Student: The target is a sulfurtransferase of the TusA family.

Target sequence: MSASVEELKALESPVVVDARGVSCPGPILAAKKQISGVPVGNVMQVLATDSGTLKDIPAWCKKMGHEYLGSFEEAGSINLFLRKAK

Starting minibinder: SPADERRFRRIRALVVRRNPRAVREALESGDPALRFREGARLGRQFMRLWDEGEDAAEEEDEEEDEDPDEAGMYYRMFFSNPRHLRRVLRRLEQ

Co-folded model of the target and the binder:
């Protein structure tokens, strides 16, 4: 992953999954539930507060074959971005 | 959601009931590598039951433990609520 914060913020029309306030394994399960509705090539943005997501979301992307684009923290929320590969 | 939380707890309890020794070792072993390996295996079972339903077939042995990031993800999935795990174990062993 190599995207800057500016590049991540410029991504168009992400499918947003709001998992703020949800502890593990909630963020992964929320992403899994919604990824089937994301067109291949489109971006999903996960909003989280559980810092474990910084390890878990990239690992899930690797397992599923999705592209992890990066993350940033803003206003107490973690913003994680991935692109659906298949 | 509250329904998802009830489902997490039910499936986690099912994994404990099917694997009481492995769960105890994953919680109490003095060998960190053993705890981690067993915890990751149990996390994979949890996810299989979540995805496929509680009637999912018996676990298959997988050689995917070579990726510590994935193993860590599965470990954290199952061990996010160790109090619940201990409670289920206590009930089975009484």

All structures and binding changes here come from computational prediction, not measurement.

The first mutant is F8M+E52N+D69E+E70W. Binder Phe8 rests on target Pro25 and Leu29, while binder Glu52 has no steady partner. Binder Asp69 forms a salt bridge with target Lys62, and binder Glu70 lies against target Lys63. Which way would binding move?

Tutor: Upward, most likely, so this becomes the running best. Trp70 spreads across the target's Ile28, Ala59, Trp60 and Lys63, partly taking over from binder Met73 and Met77. Met8 keeps the old contacts and adds target Gly26, Glu69 gives up the salt bridge, and Asn52 stays unengaged. A large ring covering a mostly nonpolar patch plausibly helps, though no mutation is isolated here.

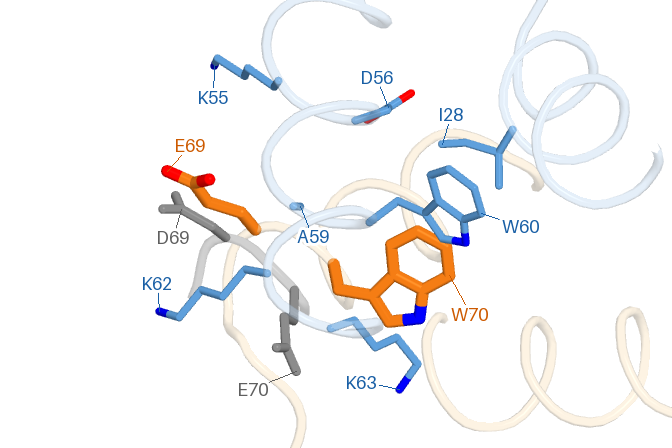
E70W and D69E near target Ile28, Ala59, Trp60, Lys62 and Lys63, with old side chains gray, new ones orange and target residues blue. The close-ups each come from a single predicted structure, whose polar contacts are dashed; only those that persist from model to model count as bonds in the text.

Student: Binder Met77, in helix 4, touches target Pro25. Can M77F be regarded as beneficial?

Tutor: No, it is predicted to be very detrimental. Phe77 keeps that contact and reaches target Ile28, but binder Trp70 loses target Ile28 and Trp60. The rigid ring may crowd the tryptophan off its patch.

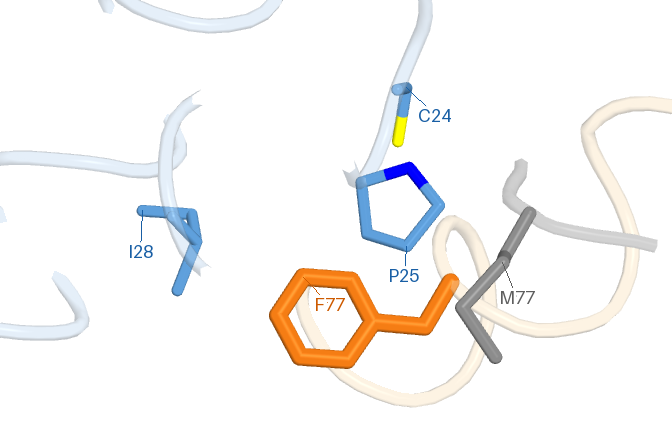
M77F beside target Cys24, Pro25 and Ile28.

Student: Binder Gly43, in helix 3, makes no steady target contact. Is G43W predicted to strengthen or weaken binding?

Tutor: It is predicted to weaken it. Trp43 reaches target Pro25 while binder Met73 loses it, suggesting that the added bulk displaces existing packing. A new salt bridge from binder Glu69 to target Lys62 does not compensate.

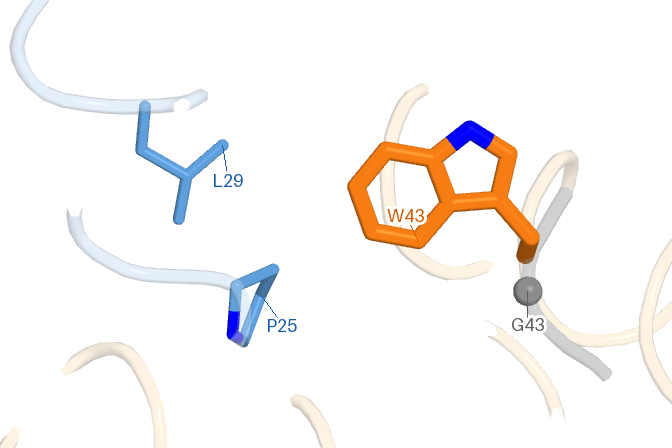
G43W with target Pro25 and Leu29.

Student: On the same helix, binder Phe46 covers target Pro25 and Leu29. If the running best acquires F46K, where does binding go?

Tutor: Sharply downward, most likely. The binder cannot be placed reliably, so its new contacts are unknown. Presumably a charged side chain is a poor substitute for a ring against these nonpolar residues.

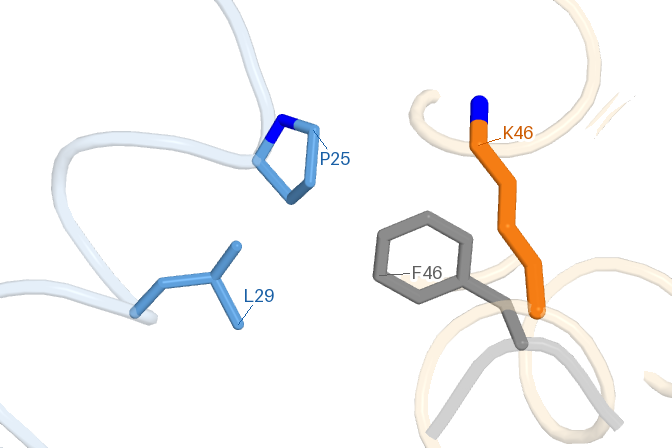
F46K with target Pro25 and Leu29.

Student: Binder Glu5 grazes target Gly21 and Val22, and binder Ile11 has no steady partner. In a binder loop, Asp67 lies against target Lys62 and pairs with its charge. Does E5Q+I11V+D67S benefit engagement?

Tutor: Yes, it is predicted to, and all three mutations carry forward. Gln5 only brushes target Val22, Val11 remains unengaged, and Ser67 skims target Ala59 and Lys62. A salt bridge disappears, so the contacts do not explain the gain.

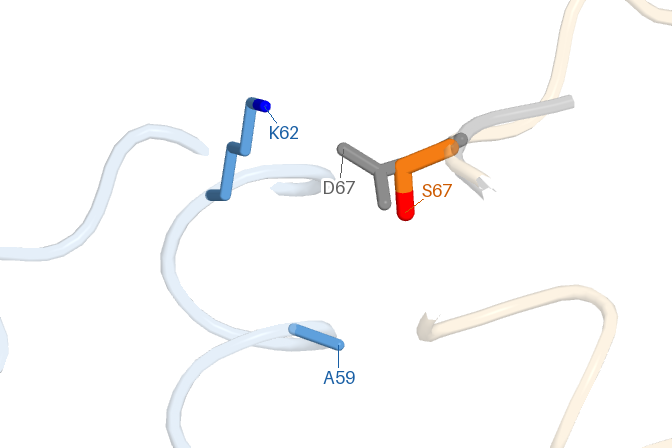
D67S near target Ala59 and Lys62.

Student: Binder Met8 touches target Pro25 and Leu29, and binder Met73 spans target Pro25, Ile28 and Asp56. Binder Arg76 pairs with that aspartate, and binder Met77 meets the proline. Should M8S+M73I+R76K+M77L strengthen or weaken binding?

Tutor: It is predicted to weaken it greatly, and the binder shifts position. Ser8 loses its contacts, Ile73 keeps only target Asp56, and binder Phe46 leaves target Pro25. Lys76 retains the salt bridge and adds target Pro25, while Leu77 adds target Leu29. Losing three flexible methionines may spoil the fit, but the effects cannot be separated.

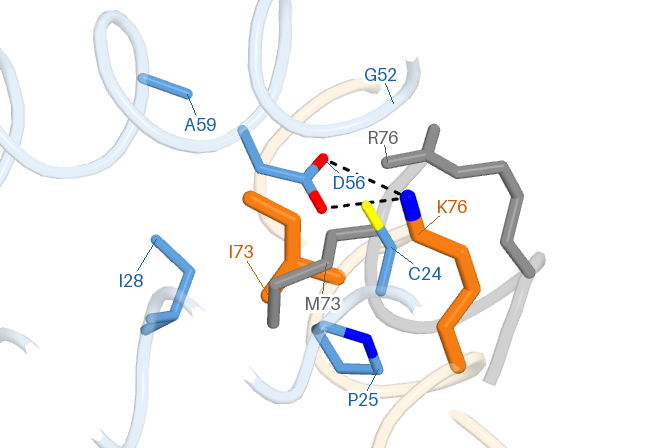
M73I and R76K near target Pro25, Ile28 and Asp56.

Student: Binder Gly43 is still unengaged, with binder Met73 and Met77 sharing target Pro25. Which direction would binding take with G43W+M73V+M77F?

Tutor: Steeply downward, most likely. Trp43 and Phe77 touch target Pro25, but Val73 holds only target Ile28 and Asp56, and binder Phe46 leaves the proline. Salt bridges from binder Asp4 to target Lys33 and binder Glu64 to target Lys63 vanish, although other polar contacts form. Two added rings may overcrowd the proline.

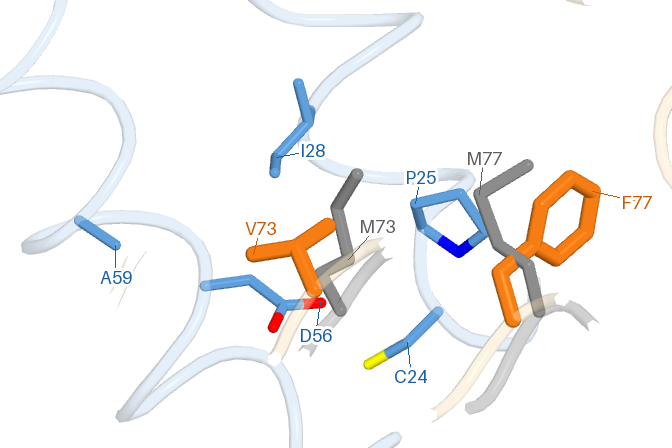
M73V and M77F near target Pro25, Ile28 and Asp56.

Student: Binder Ser67 only skims target Ala59 and Lys62. Is reverting it with S67D beneficial?

Tutor: No, it is predicted to be detrimental. Asp67 regains its salt bridge with target Lys62, but binder Met73 loses target Ile28. This isolates serine as the preferred residue of the two. Perhaps the loop's charge pair is worth less than the packing lost with it.

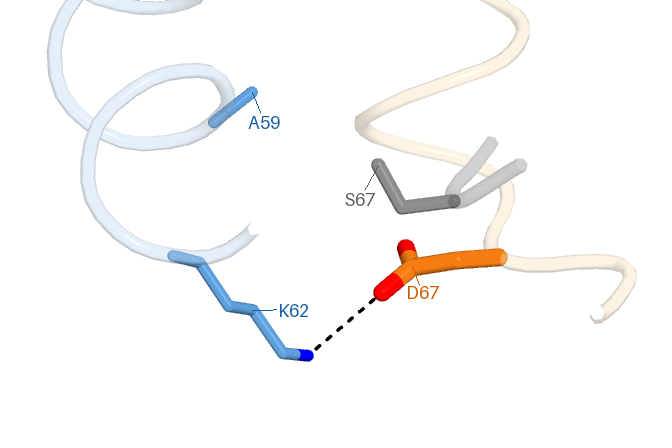
S67D near target Ala59 and Lys62.

Student: Binder Asp51, in helix 3, pairs with target Lys32, and binder Glu60, in the loop, has no steady partner. Binder Met73 spans target Pro25, Ile28 and Asp56. Does D51E+E60D+M73V point to stronger or weaker binding?

Tutor: Much weaker binding is predicted. Glu51 keeps the salt bridge and Asp60 stays unengaged, while Val73 retains only target Asp56. Binder Glu64 also parts from target Lys63. Lost nonpolar packing is a plausible cause, but this mutant cannot assign blame.

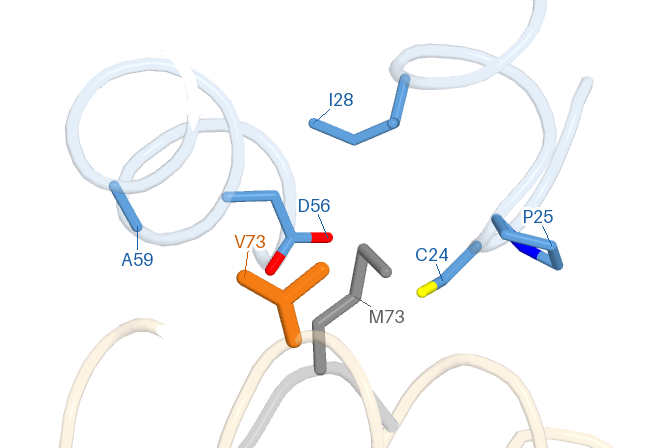
M73V with target Pro25, Ile28 and Asp56.

Student: Suppose the running best acquires only D51E, lengthening the partner of target Lys32. Which way does binding move?

Tutor: Far downward, most likely, and no dependable arrangement of the complex emerges. The charge is unchanged, so side-chain length or flexibility may matter. Since Glu51 can form the salt bridge in the previous mutant, the contacts leave the reason open.

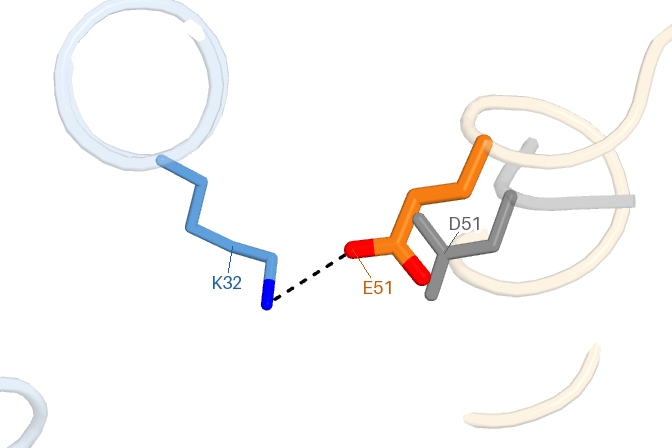
D51E with target Lys32.

Student: Can D51E+M73V+M77F be considered beneficial? It changes that same partner of target Lys32 and both helix 4 methionines on target Pro25.

Tutor: No, it is expected to be highly detrimental. Glu51 forms the salt bridge, Val73 touches only target Asp56, and Phe77 gains target Ile28 as binder Trp70 loses it. Binder Asp4 and Phe46 also lose target Lys33 and Leu29, respectively, so the disturbance seems to spread across the interface.

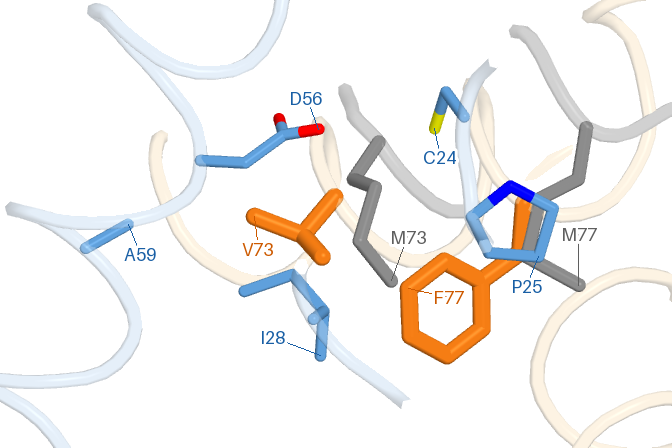
M73V and M77F beside target Pro25, Ile28 and Asp56.

Student: F36W+M73V+M77F replaces those methionines on target Pro25 along with binder Phe36, which has no steady target contact. Is binding predicted to strengthen or weaken?

Tutor: It is predicted to weaken considerably. Trp36 finds no partner, Val73 again keeps only target Asp56, and Phe77 rests on target Cys24 and Pro25. The methionine replacements are the likelier culprits, though the effect of F36W alone is unknown.

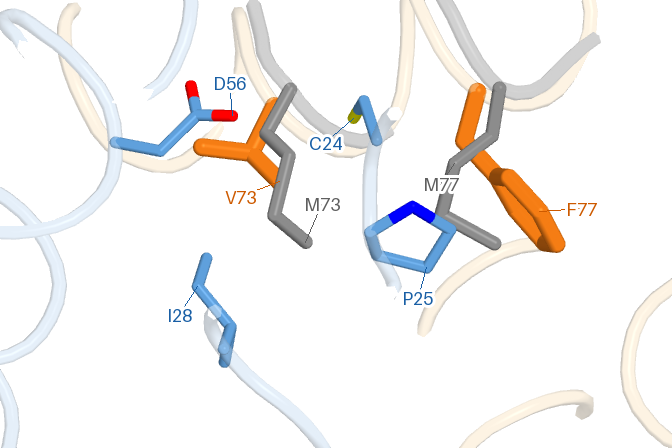
M73V and M77F with target Cys24, Pro25, Ile28 and Asp56.

Student: Binder Asp51 pairs with target Lys32, binder Ser67 brushes target Ala59 and Lys62, and binder Met73 covers target Pro25, Ile28 and Asp56. Where would D51E+S67D+M73V send binding?

Tutor: A long way down, most likely. Glu51 and Asp67 pair with target Lys32 and Lys62, respectively, but Val73 keeps only target Asp56. Binder Asp4 loses its salt bridge and binder Phe46 leaves target Leu29. The charge pairs apparently cannot offset these losses.

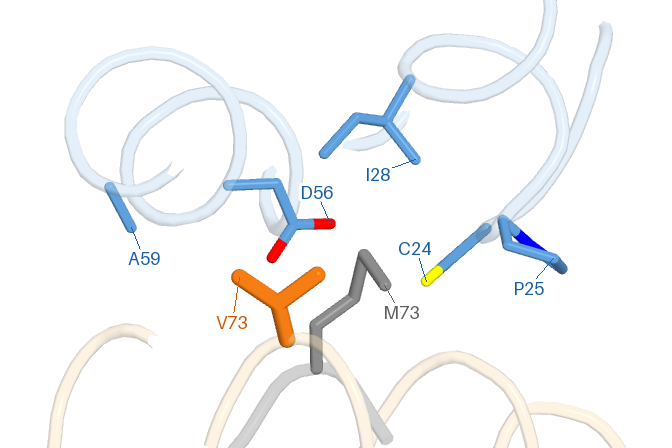
M73V near target Pro25, Ile28, Asp56 and Ala59.

Student: Is M73V beneficial by itself, replacing just the methionine across target Pro25, Ile28 and Asp56?

Tutor: No, even alone it is predicted to be very detrimental. Val73 touches only target Asp56. Valine and isoleucine both branch near the backbone, and neither reaches target Pro25 from this position in any mutant, which suggests that methionine's long, flexible chain is what fits.

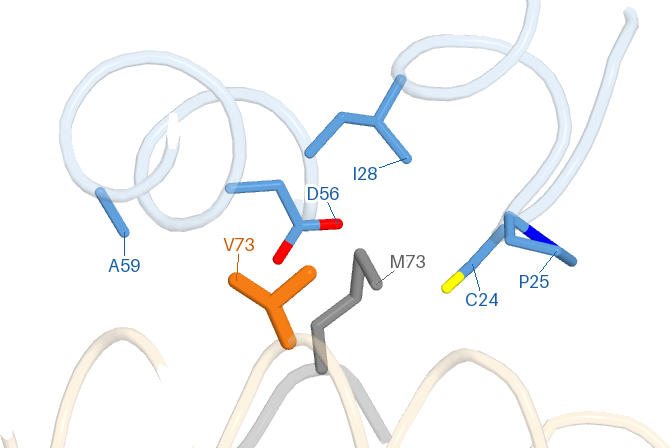
M73V beside target Cys24, Pro25, Ile28 and Asp56.

Student: Binder Asp4 and Arg76 pair with target Lys33 and Asp56, respectively. Binder Trp70 covers the patch around target Trp60, and binder Met77 touches target Pro25. Would D4L+W70D+R76E+M77F strengthen or weaken binding?

Tutor: It is predicted to weaken it severely, with a placement too uncertain to read contacts from. Chemistry offers possible reasons: Leu4 cannot form a salt bridge, Asp70 lacks the broad ring, and Glu76 would face a like charge.

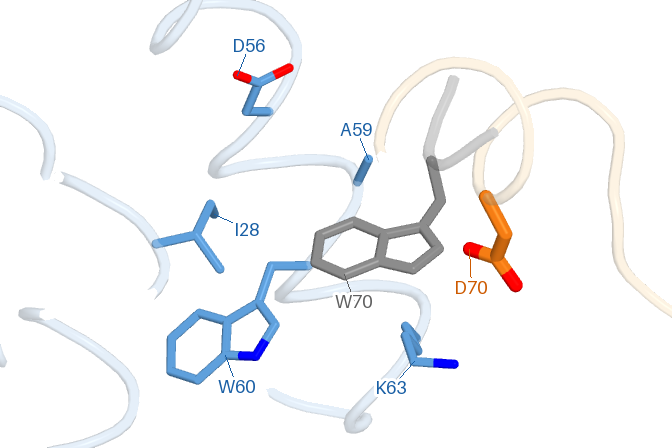
W70D laid onto the running best's pose, near target Ile28, Ala59, Trp60 and Lys63.

Student: Binder His84, in helix 5, has no steady target contact. If the running best acquires H84R, which direction would binding move?

Tutor: Upward, most likely, and the mutation is kept. Arg84 makes no steady contact either, so the interface does not explain the gain. Arginine generally suits helices better than histidine, but an effect within the binder is only a guess.

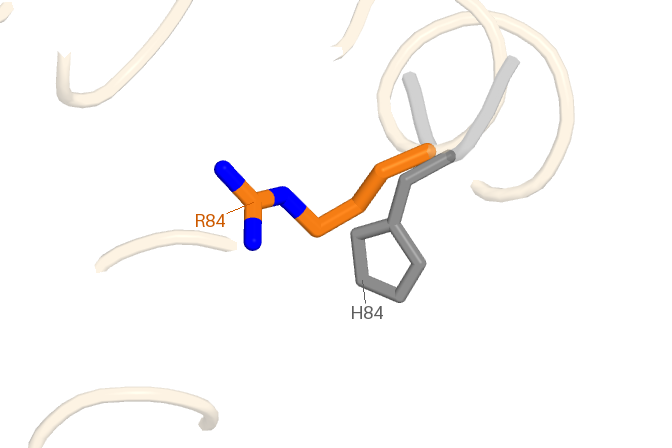
H84R, with no target residue close enough to be drawn.

Student: Which design is best overall?

Tutor: The one carrying E5Q+F8M+I11V+E52N+D67S+D69E+E70W+H84R. It is predicted to bind far better than the start, with a confidently modelled interface.

Its sequence: SPADQRRMRRVRALVVRRNPRAVREALESGDPALRFREGARLGRQFMRLWDNGEDAAEEEDEEEDESPEWAGMYYRMFFSNPRRLRRVLRRLEQ

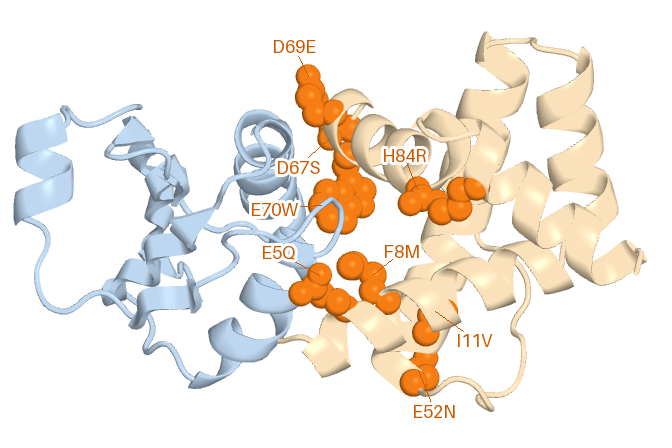
The whole final complex, with the target pale blue, the binder pale orange and side chains that differ from the start as orange spheres.

Student: What does this target want from a binder?

Tutor: The predictions favor closely fitted nonpolar side chains over target Pro25, Ile28 and Leu29. The binder's Met8, Phe46, Met47, Trp50, Met73 and Met77 supply them, and its Trp70 extends the cover to target Ala59, Trp60 and Lys63. Single mutations most clearly support phenylalanine at binder position 46 and flexible methionines at 73 and 77.

Around that core, the favored design matches charges: binder Asp4, Asp51 and Glu64 meet target Lys33, Lys32 and Lys63, respectively, and binder Arg76 meets target Asp56. The predictions also prefer serine at binder position 67 and arginine at 84, for less evident reasons.

On the binder, they disfavor bulky rings at 43 and 77, lysine at 46, a short branched residue at 73 and glutamate at 51. An added contact or salt bridge tends not to pay when it disturbs the packing of the core.